# Designing a nanobody against methylglyoxal synthase

The surface this nanobody covers on methylglyoxal synthase from Eubacteriales is largely helical, formed by a stretch near the start of the chain and another near its end. It mixes nonpolar side chains with polar and charged ones.

Target sequence: MNIGFITHNDKKALMENFCIAYKGILKKHHLYATGMTAKRIEMATGLTVTKFLPGAMGGDKQFQNEITNGGIDMVIFFHSSSFENKTDGMSLEEITRVCDLYNVPLATNIATAESLVMCLDNGDLIR

Starting nanobody: QVQLAESGGGLVQPGGSLRLSCSASGGSYDLFVMGWYRQAPGKQRELVASIFEVLVVRTNYADSVKGRFTISRDNVEKRVYLEMNNLKPEDTAVYYCNAEDEAGEYWGQGTQVTVSS

A model of the two together, with the target as the first chain:
Amino acid sequence: MNIGFITHNDKKALMENFCIAYKGILKKHHLYATGMTAKRIEMATGLTVTKFLPGAMGGDKQFQNEITNGGIDMVIFFHSSSFENKTDGMSLEEITRVCDLYNVPLATNIATAESLVMCLDNGDLIR
Amino acid sequence: QVQLAESGGGLVQPGGSLRLSCSASGGSYDLFVMGWYRQAPGKQRELVASIFEVLVVRTNYADSVKGRFTISRDNVEKRVYLEMNNLKPEDTAVYYCNAEDEAGEYWGQGTQVTVSS
């Protein structure tokens, strides 16, 4: 499956730790992220991640376009609770809207992301 | 606001054993991750072992320590342990406790482990 990763700046360490914990599952799938998130995941895990532009440089539109085109099967978005961290250009509202319109699974917290990845590994998700 | 304190480092002969301990204090949230990184002189810091625990427990080890090191965690006492067996000279490094909760990531000050004859 094609798994998209999005993080606000203050959640990149959480995303790294999540990907380390689930590396054995994630290695079986195609991973996508904006440039800085992708680099952090690759350095932490050694997994290959297809890189979009940084969010502030049009990566948000690339990501949304892939969701609308059926290129992303699942989204994991660790967002900041701080209003100031929209500097990556990745809007939780816009990503949620697009995932809802195209019925793409969206995890916005670590427990939900864990649940989706475990369902994926059990073969419980059909895409 | 979480503070991490390591103990258990020291000098040991090759083939020996050590047990590292790290205690967490402060903070308002459950810790998603507790673990150990190490950094040898002139090398980059690397993950040694971690316990990720949200809904289920997942452990990870660096390939170089699998079968020799065991990580464990006590959620009541907010401690993480690293049992290091069959130590080798290449295990010589400063070992750092690491943890993360909803508010952020935390690091200890480090404890020196030296494996030498």
């Amino acid at each position: 499956m094609n798994i998209g990763f999005i993080t606000h700046n203050d959640k990149k360490a959480l995303m790294e730790n999540f990907c380390i914990a689930y590396k054995g599952i994630l290695k079986k799938h195609h991973l996508y992220a904006t440039g800085m998130t992708a680099k952090r995941i690759e350095m932490a895990t050694g997994l290959t991640v297809t890189k979009f532009l940084p969010g502030a440089m049009g990566g948000d539109k690339q990501f949304q376009n892939e969701i609308t085109n059926g290129g992303i099967d699942m989204v994991i978005f660790f967002h900041s609770s701080s209003f100031e961290n929209k500097t990556d250009g990745m809007s939780l509202e816009e990503i949620t809207r697009v995932c809802d319109l195209y019925n793409v699974p969206l995890a916005t917290n670590i427990a939900t992301a864990e649940s989706l990845v475990m369902c994926l590994d059990n073969g419980d998700l059909i895409r | 606001q979480v503070q991490l304190a390591e103990s258990g480092g020291g000098l040991v002969q090759p083939g020996g054993s050590l047990r590292l301990s790290c205690s967490a204090s402060g903070g308002s949230y459950d810790l998603f991750v507790m673990g150990w990184y190490r950094q040898a002189p002139g090398k980059q810091r690397e993950l040694v072992a971690s316990i990720f625990e949200v809904l289920v427990v997942r452990t990870n080890y660096a390939d170089s320590v699998k079968g020799r090191f065991t990580i464990s965690r006590d959620n009541v006492e907010k401690r993480v342990y690293l049992e290091m067996n069959n130590l080798k000279p290449e295990d010589t490094a400063v070992y750092y406790c690491n943890a993360e909760d909803e508010a952020g990531e935390y690091w200890g000050q480090g404890t020196q482990v030296t494996v030498s004859s």

Both chains are numbered sequentially, without an antibody numbering scheme. Every complex here is a model, and every binding outcome is computed from it rather than measured. Each step makes one or more swaps in the nanobody and is compared with the running best, initially the starting design.

## Step 1: F52L

Problem: What does F52L, in CDR2, do to binding?

Solution: The swap is predicted to be neutral. F52 lies against target N17, F18, A21, Y22 and I110, while leucine keeps only A21, Y22 and I110. Binder L55 also stops packing against target E114. The ring's extra reach seems dispensable, and the starting design stays.

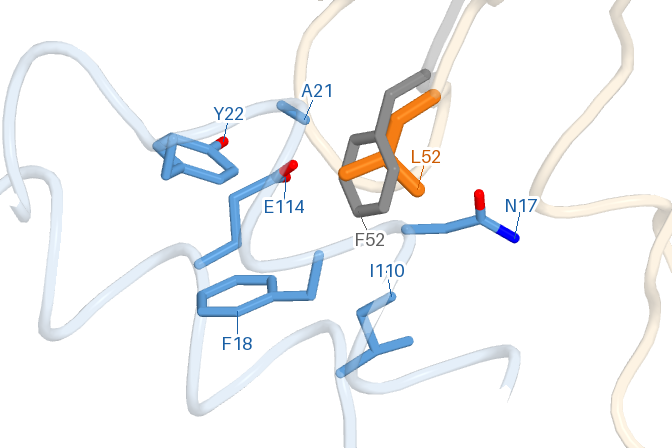
F52L beside target N17, F18, A21, Y22, I110 and E114, with the old side chain gray, the new one orange and target residues blue. The close-ups each come from a single predicted structure, whose polar contacts are dashed; the text goes by what most predictions agree on, which may be fewer bonds.

## Step 2: S28T

Problem: S28T adds a methyl group in CDR1. Does it matter?

Solution: Computed binding is essentially unchanged. Neither residue has a lasting contact with the target, so the methyl probably has nothing to engage. S28 stays.

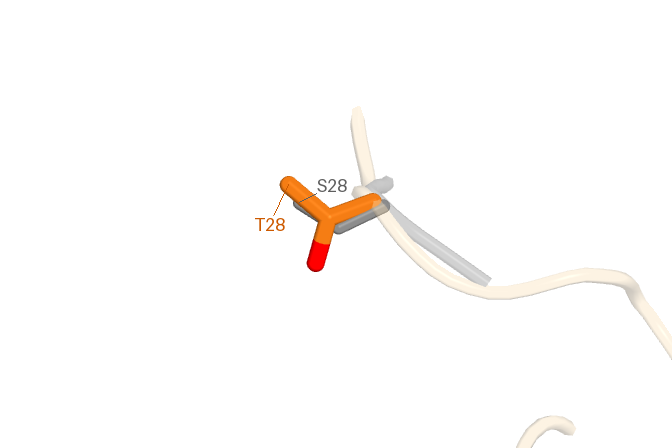
S28T, with no target residue close enough to draw.

## Step 3: V54L

Problem: How does the larger aliphatic side chain of V54L fare in CDR2?

Solution: It comes out far behind in the prediction. V54 sits against target I110 and A111, but with leucine the model finds no reliable binding arrangement. The spot may suit valine's compact shape, which is retained.

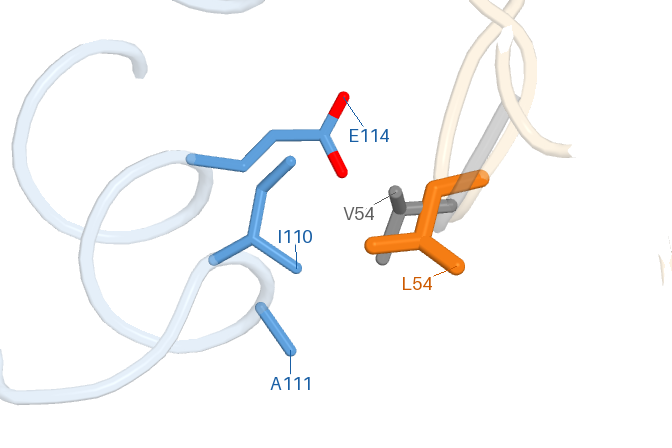
V54L near target I110, A111 and E114.

## Step 4: E53D

Problem: E53D shortens an acidic side chain in CDR2. What follows?

Solution: Computed binding goes up. Neither residue steadily touches the target, but binder V56 gains a backbone hydrogen bond to target E114. The effect is plausibly indirect, through the way the loop settles. D53 joins the running best.

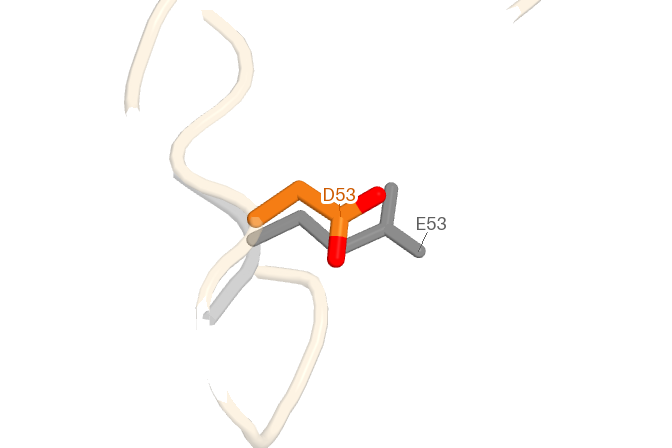
E53D, with no target residue within drawing range.

## Step 5: V54K

Problem: What happens when V54K brings a positive charge into CDR2?

Solution: The nanobody is much less likely to bind, by the model. Valine's packing on target I110 and A111 gives way to a complex that cannot be placed with confidence. Lysine's length and charge probably suit this nonpolar spot poorly, even with target E114 nearby. V54 stays.

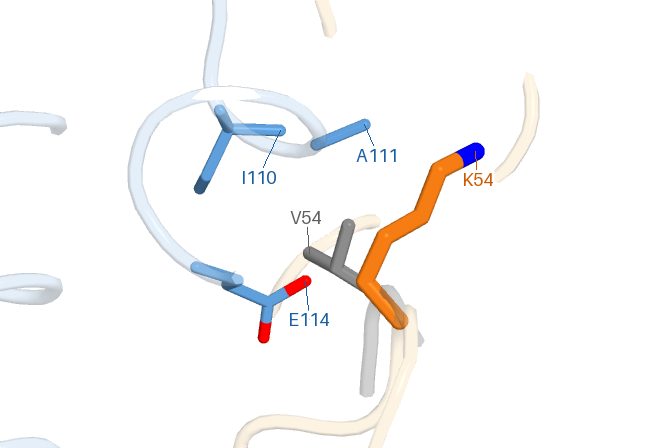
V54K near target I110, A111 and E114.

## Step 6: F32Q, L55K and R58G

Problem: What is the joint effect of F32Q in CDR1 with L55K and R58G in CDR2?

Solution: The set is predicted to be strongly deleterious. Beforehand, F32 rests on target L14 and I110, L55 on A111 and E114, and R58 on A21 and Y22. Afterwards no dependable complex emerges. Losing so much nonpolar packing is a plausible cause, but no single swap can be blamed. All are dropped.

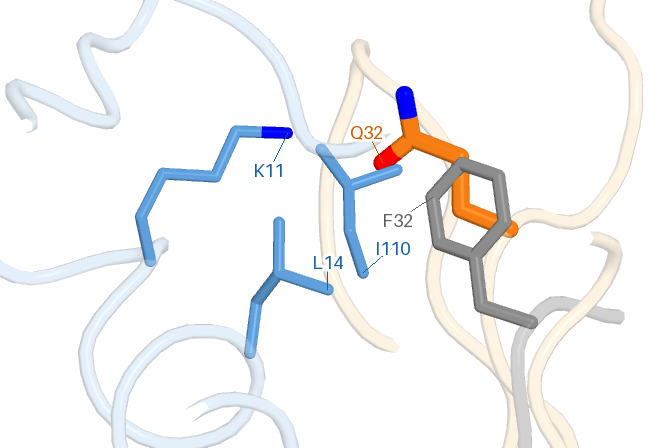
F32Q near target K11, L14 and I110.

## Step 7: L55Q

Problem: How does L55Q, a polar replacement in CDR2, compare?

Solution: It comes out level in the prediction. Glutamine preserves leucine's packing on target A111 and E114 and its backbone hydrogen bond to E114. It adds hydrogen bonds to E114, S115 and the backbone of A111. These may only repay the cost of stripping water from the polar groups. L55 stays.

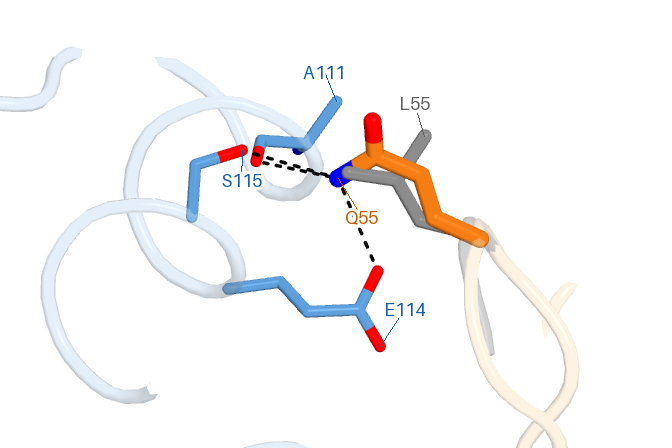
L55Q beside target A111, E114 and S115.

## Step 8: E100V

Problem: E100V trades an acid for a small nonpolar residue in CDR3. What is the result?

Solution: Computed binding rises sharply. E100 packs against target A13 and L14 and hydrogen bonds to N17 and the L14 backbone, whereas valine simply touches L14. Burying a charge beside that leucine may cost more than the hydrogen bonds return. V100 is carried forward.

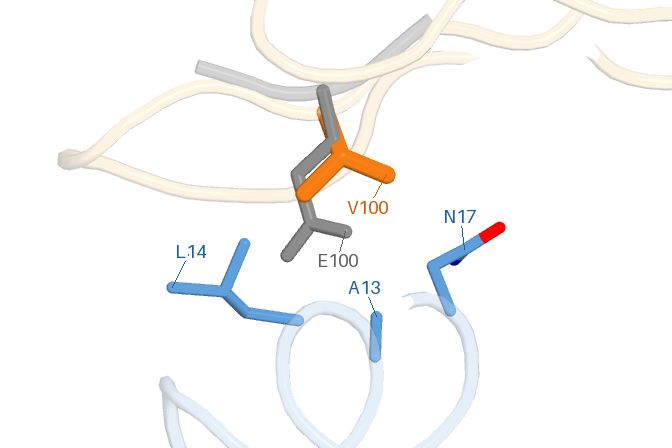
E100V beside target A13, L14 and N17.

## Step 9: Y29F

Problem: Y29F removes a hydroxyl from CDR1. How does the design respond?

Solution: It falls far behind in the prediction. Neither residue at position 29 holds a steady contact with the target, yet binder F32 loses its packing on target L14 and I110. The hydroxyl may help hold CDR1 in shape, though the contacts do not show how. Y29 stays.

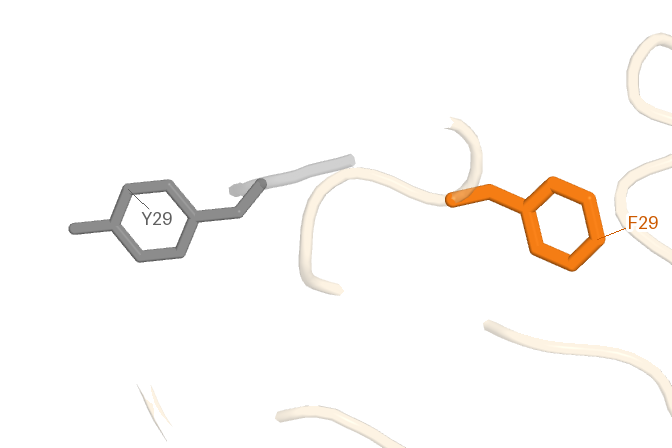
Y29F, with the old binder laid onto the new pose and no target residue close enough to draw.

## Step 10: V54W, V56Y and E105Y

Problem: What comes of adding aromatic rings through V54W and V56Y in CDR2 and E105Y in CDR3?

Solution: Computed binding drops steeply. W54 keeps target I110 but loses A111. Y56 retains its contact with M118 and backbone hydrogen bond to E114, and now packs on E114 too. Y105 still touches A13 and adds hydrogen bonds to E16 and N17. Given the other swaps at position 54, tryptophan is a suspect, but it is not tested alone. None is kept.

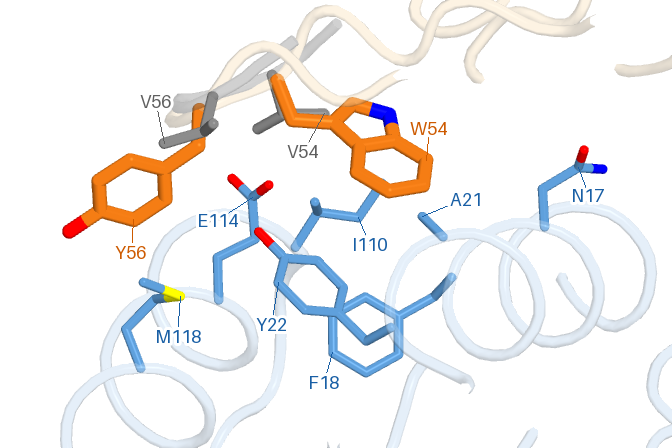
V54W and V56Y near target F18, A21, Y22, I110, E114 and M118.

## Step 11: F32Y

Problem: F32Y adds a hydroxyl to a CDR1 ring. What changes?

Solution: The model sees little difference in binding. Tyrosine covers target L14 and I110 as phenylalanine does, suggesting that the shared ring does the work. The running best keeps F32.

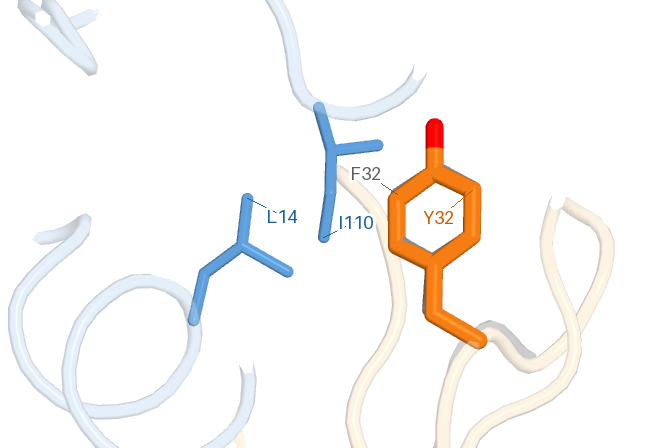
F32Y against target L14 and I110.

## Step 12: F32Y, S50F and F52L

Problem: How does F32Y fare together with S50F and F52L in CDR2?

Solution: The combination is predicted to be beneficial. Y32 stays on target L14 and I110. Where S50 has no stable contact, F50 lies across target N17, I20 and A21, while L52 retreats from F52's broad footprint to I110 alone. Binder V54 gains packing on target E114 as L55 loses it, and V56 loses its backbone hydrogen bond there.

F32Y and F52L are each neutral in earlier steps, which points toward F50, perhaps helped by the room that leucine leaves. S50F is never tried alone, however, so the gain belongs to the set. All three swaps enter the running best.

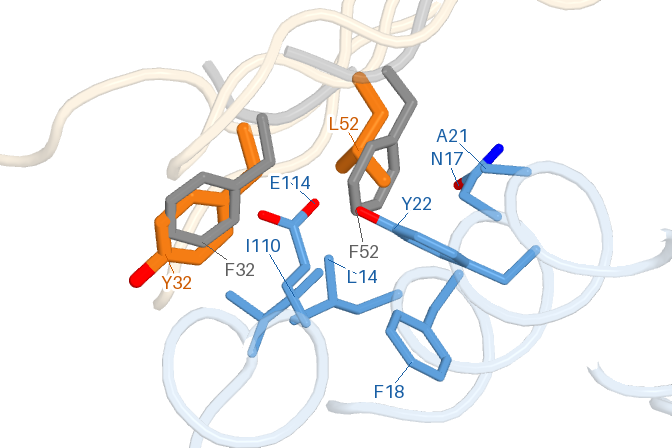
F52L and F32Y near target L14, N17, F18, A21, Y22 and I110.

## Step 13: V100P

Problem: What does proline do in CDR3, through V100P?

Solution: By the model, binding becomes much less likely. V100 touches target L14, but proline touches A13 instead. Binder Y32 also loses L14, although binder E102 gains packing on target K11. Proline's constrained backbone may shift the loop and leave L14 poorly covered. V100 stays.

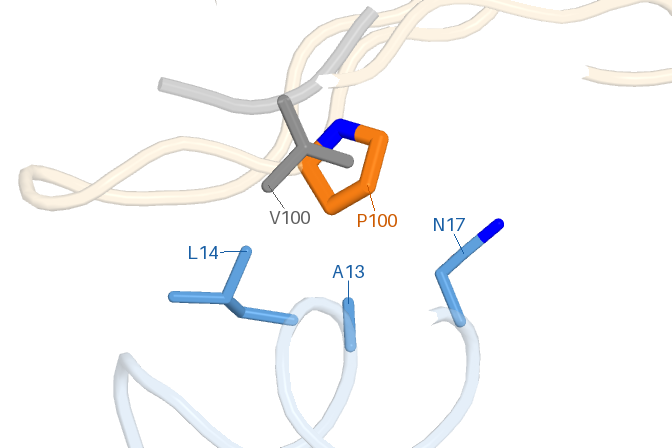
V100P beside target A13, L14 and N17.

## Step 14: L52Y

Problem: L52Y returns an aromatic ring to this CDR2 position. What is the effect?

Solution: The variant comes out behind in the prediction. Leucine touches only target I110, while tyrosine also reaches F18, A21, Y22 and E114, hydrogen bonding to the last. Binder L55 and V56 regain their lost E114 contacts, but V54 loses its own, and binder E102 loses its backbone hydrogen bond to target K11. With F50 present, another ring may crowd the interface, or the hydroxyl may be costly to bury. L52 stays.

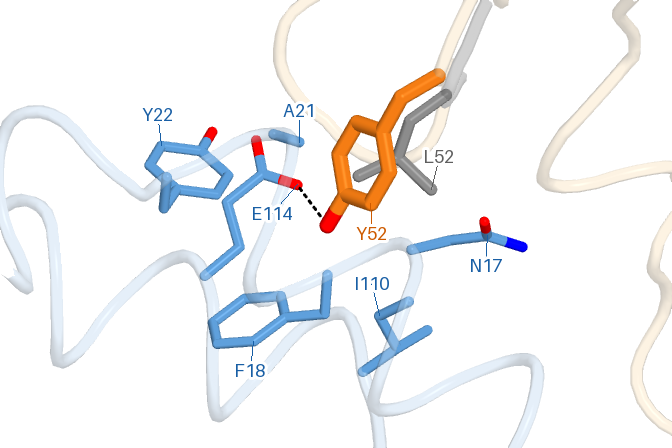
L52Y beside target F18, A21, Y22, I110 and E114.

## Step 15: L55P

Problem: How does the design respond to L55P in CDR2?

Solution: The swap is predicted to be severely deleterious. L55 rests on target A111 and forms a backbone hydrogen bond to E114; the proline variant yields no trustworthy complex. Proline lacks a backbone NH and restricts the loop, so it probably disrupts a bond that both leucine and glutamine preserve. L55 stays.

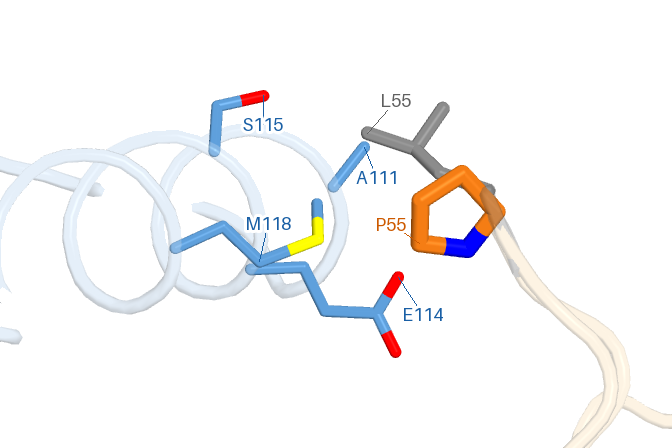
L55P near target A111, E114, S115 and M118, with the variant laid onto the earlier design's pose.

## The overall best

The design from step 12 is the overall best, carrying F32Y, S50F, F52L, E53D and E100V. Its predicted binding is far better than that of the start, and its interface is modeled with confidence.

Final nanobody: QVQLAESGGGLVQPGGSLRLSCSASGGSYDLYVMGWYRQAPGKQRELVAFILDVLVVRTNYADSVKGRFTISRDNVEKRVYLEMNNLKPEDTAVYYCNAVDEAGEYWGQGTQVTVSS

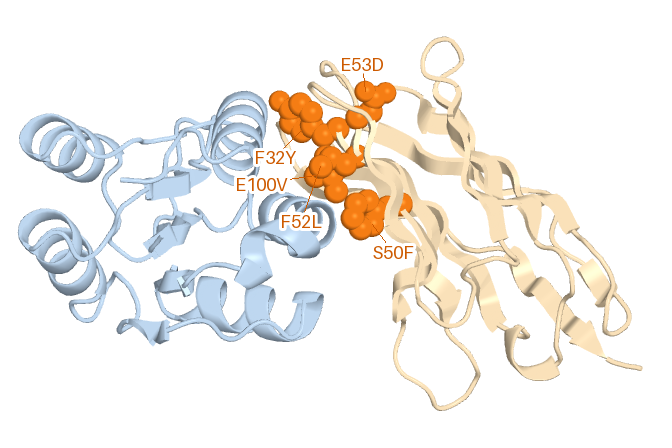
The final complex, with the target pale blue, the binder pale orange and side chains that differ from the start as orange spheres.

## What this target wants from a binder

The predictions favor nonpolar cover for target L14 and I110: an aromatic ring at binder position 32 and compact valines at 54 and 100. They also favor F50 across target N17, I20 and A21, in combination with the smaller L52. Position 55 accepts leucine or glutamine, both of which keep the backbone hydrogen bond to target E114. Away from direct contact, the model prefers Y29 and D53, possibly for loop shape.

Around this core, binder V33 meets target N17, V56 meets M118, N60 meets I20 and E105 meets A13. Binder R58 lies against target A21 and Y22, and binder E102 forms a salt bridge with target K11 and a hydrogen bond to S81. Their individual importance is untested.

The predictions argue against longer side chains at 54, glutamate at 100, proline at 55 or 100, and tyrosine at 52 alongside F50. Extra contacts or hydrogen bonds alone are no assurance of better computed binding on this surface.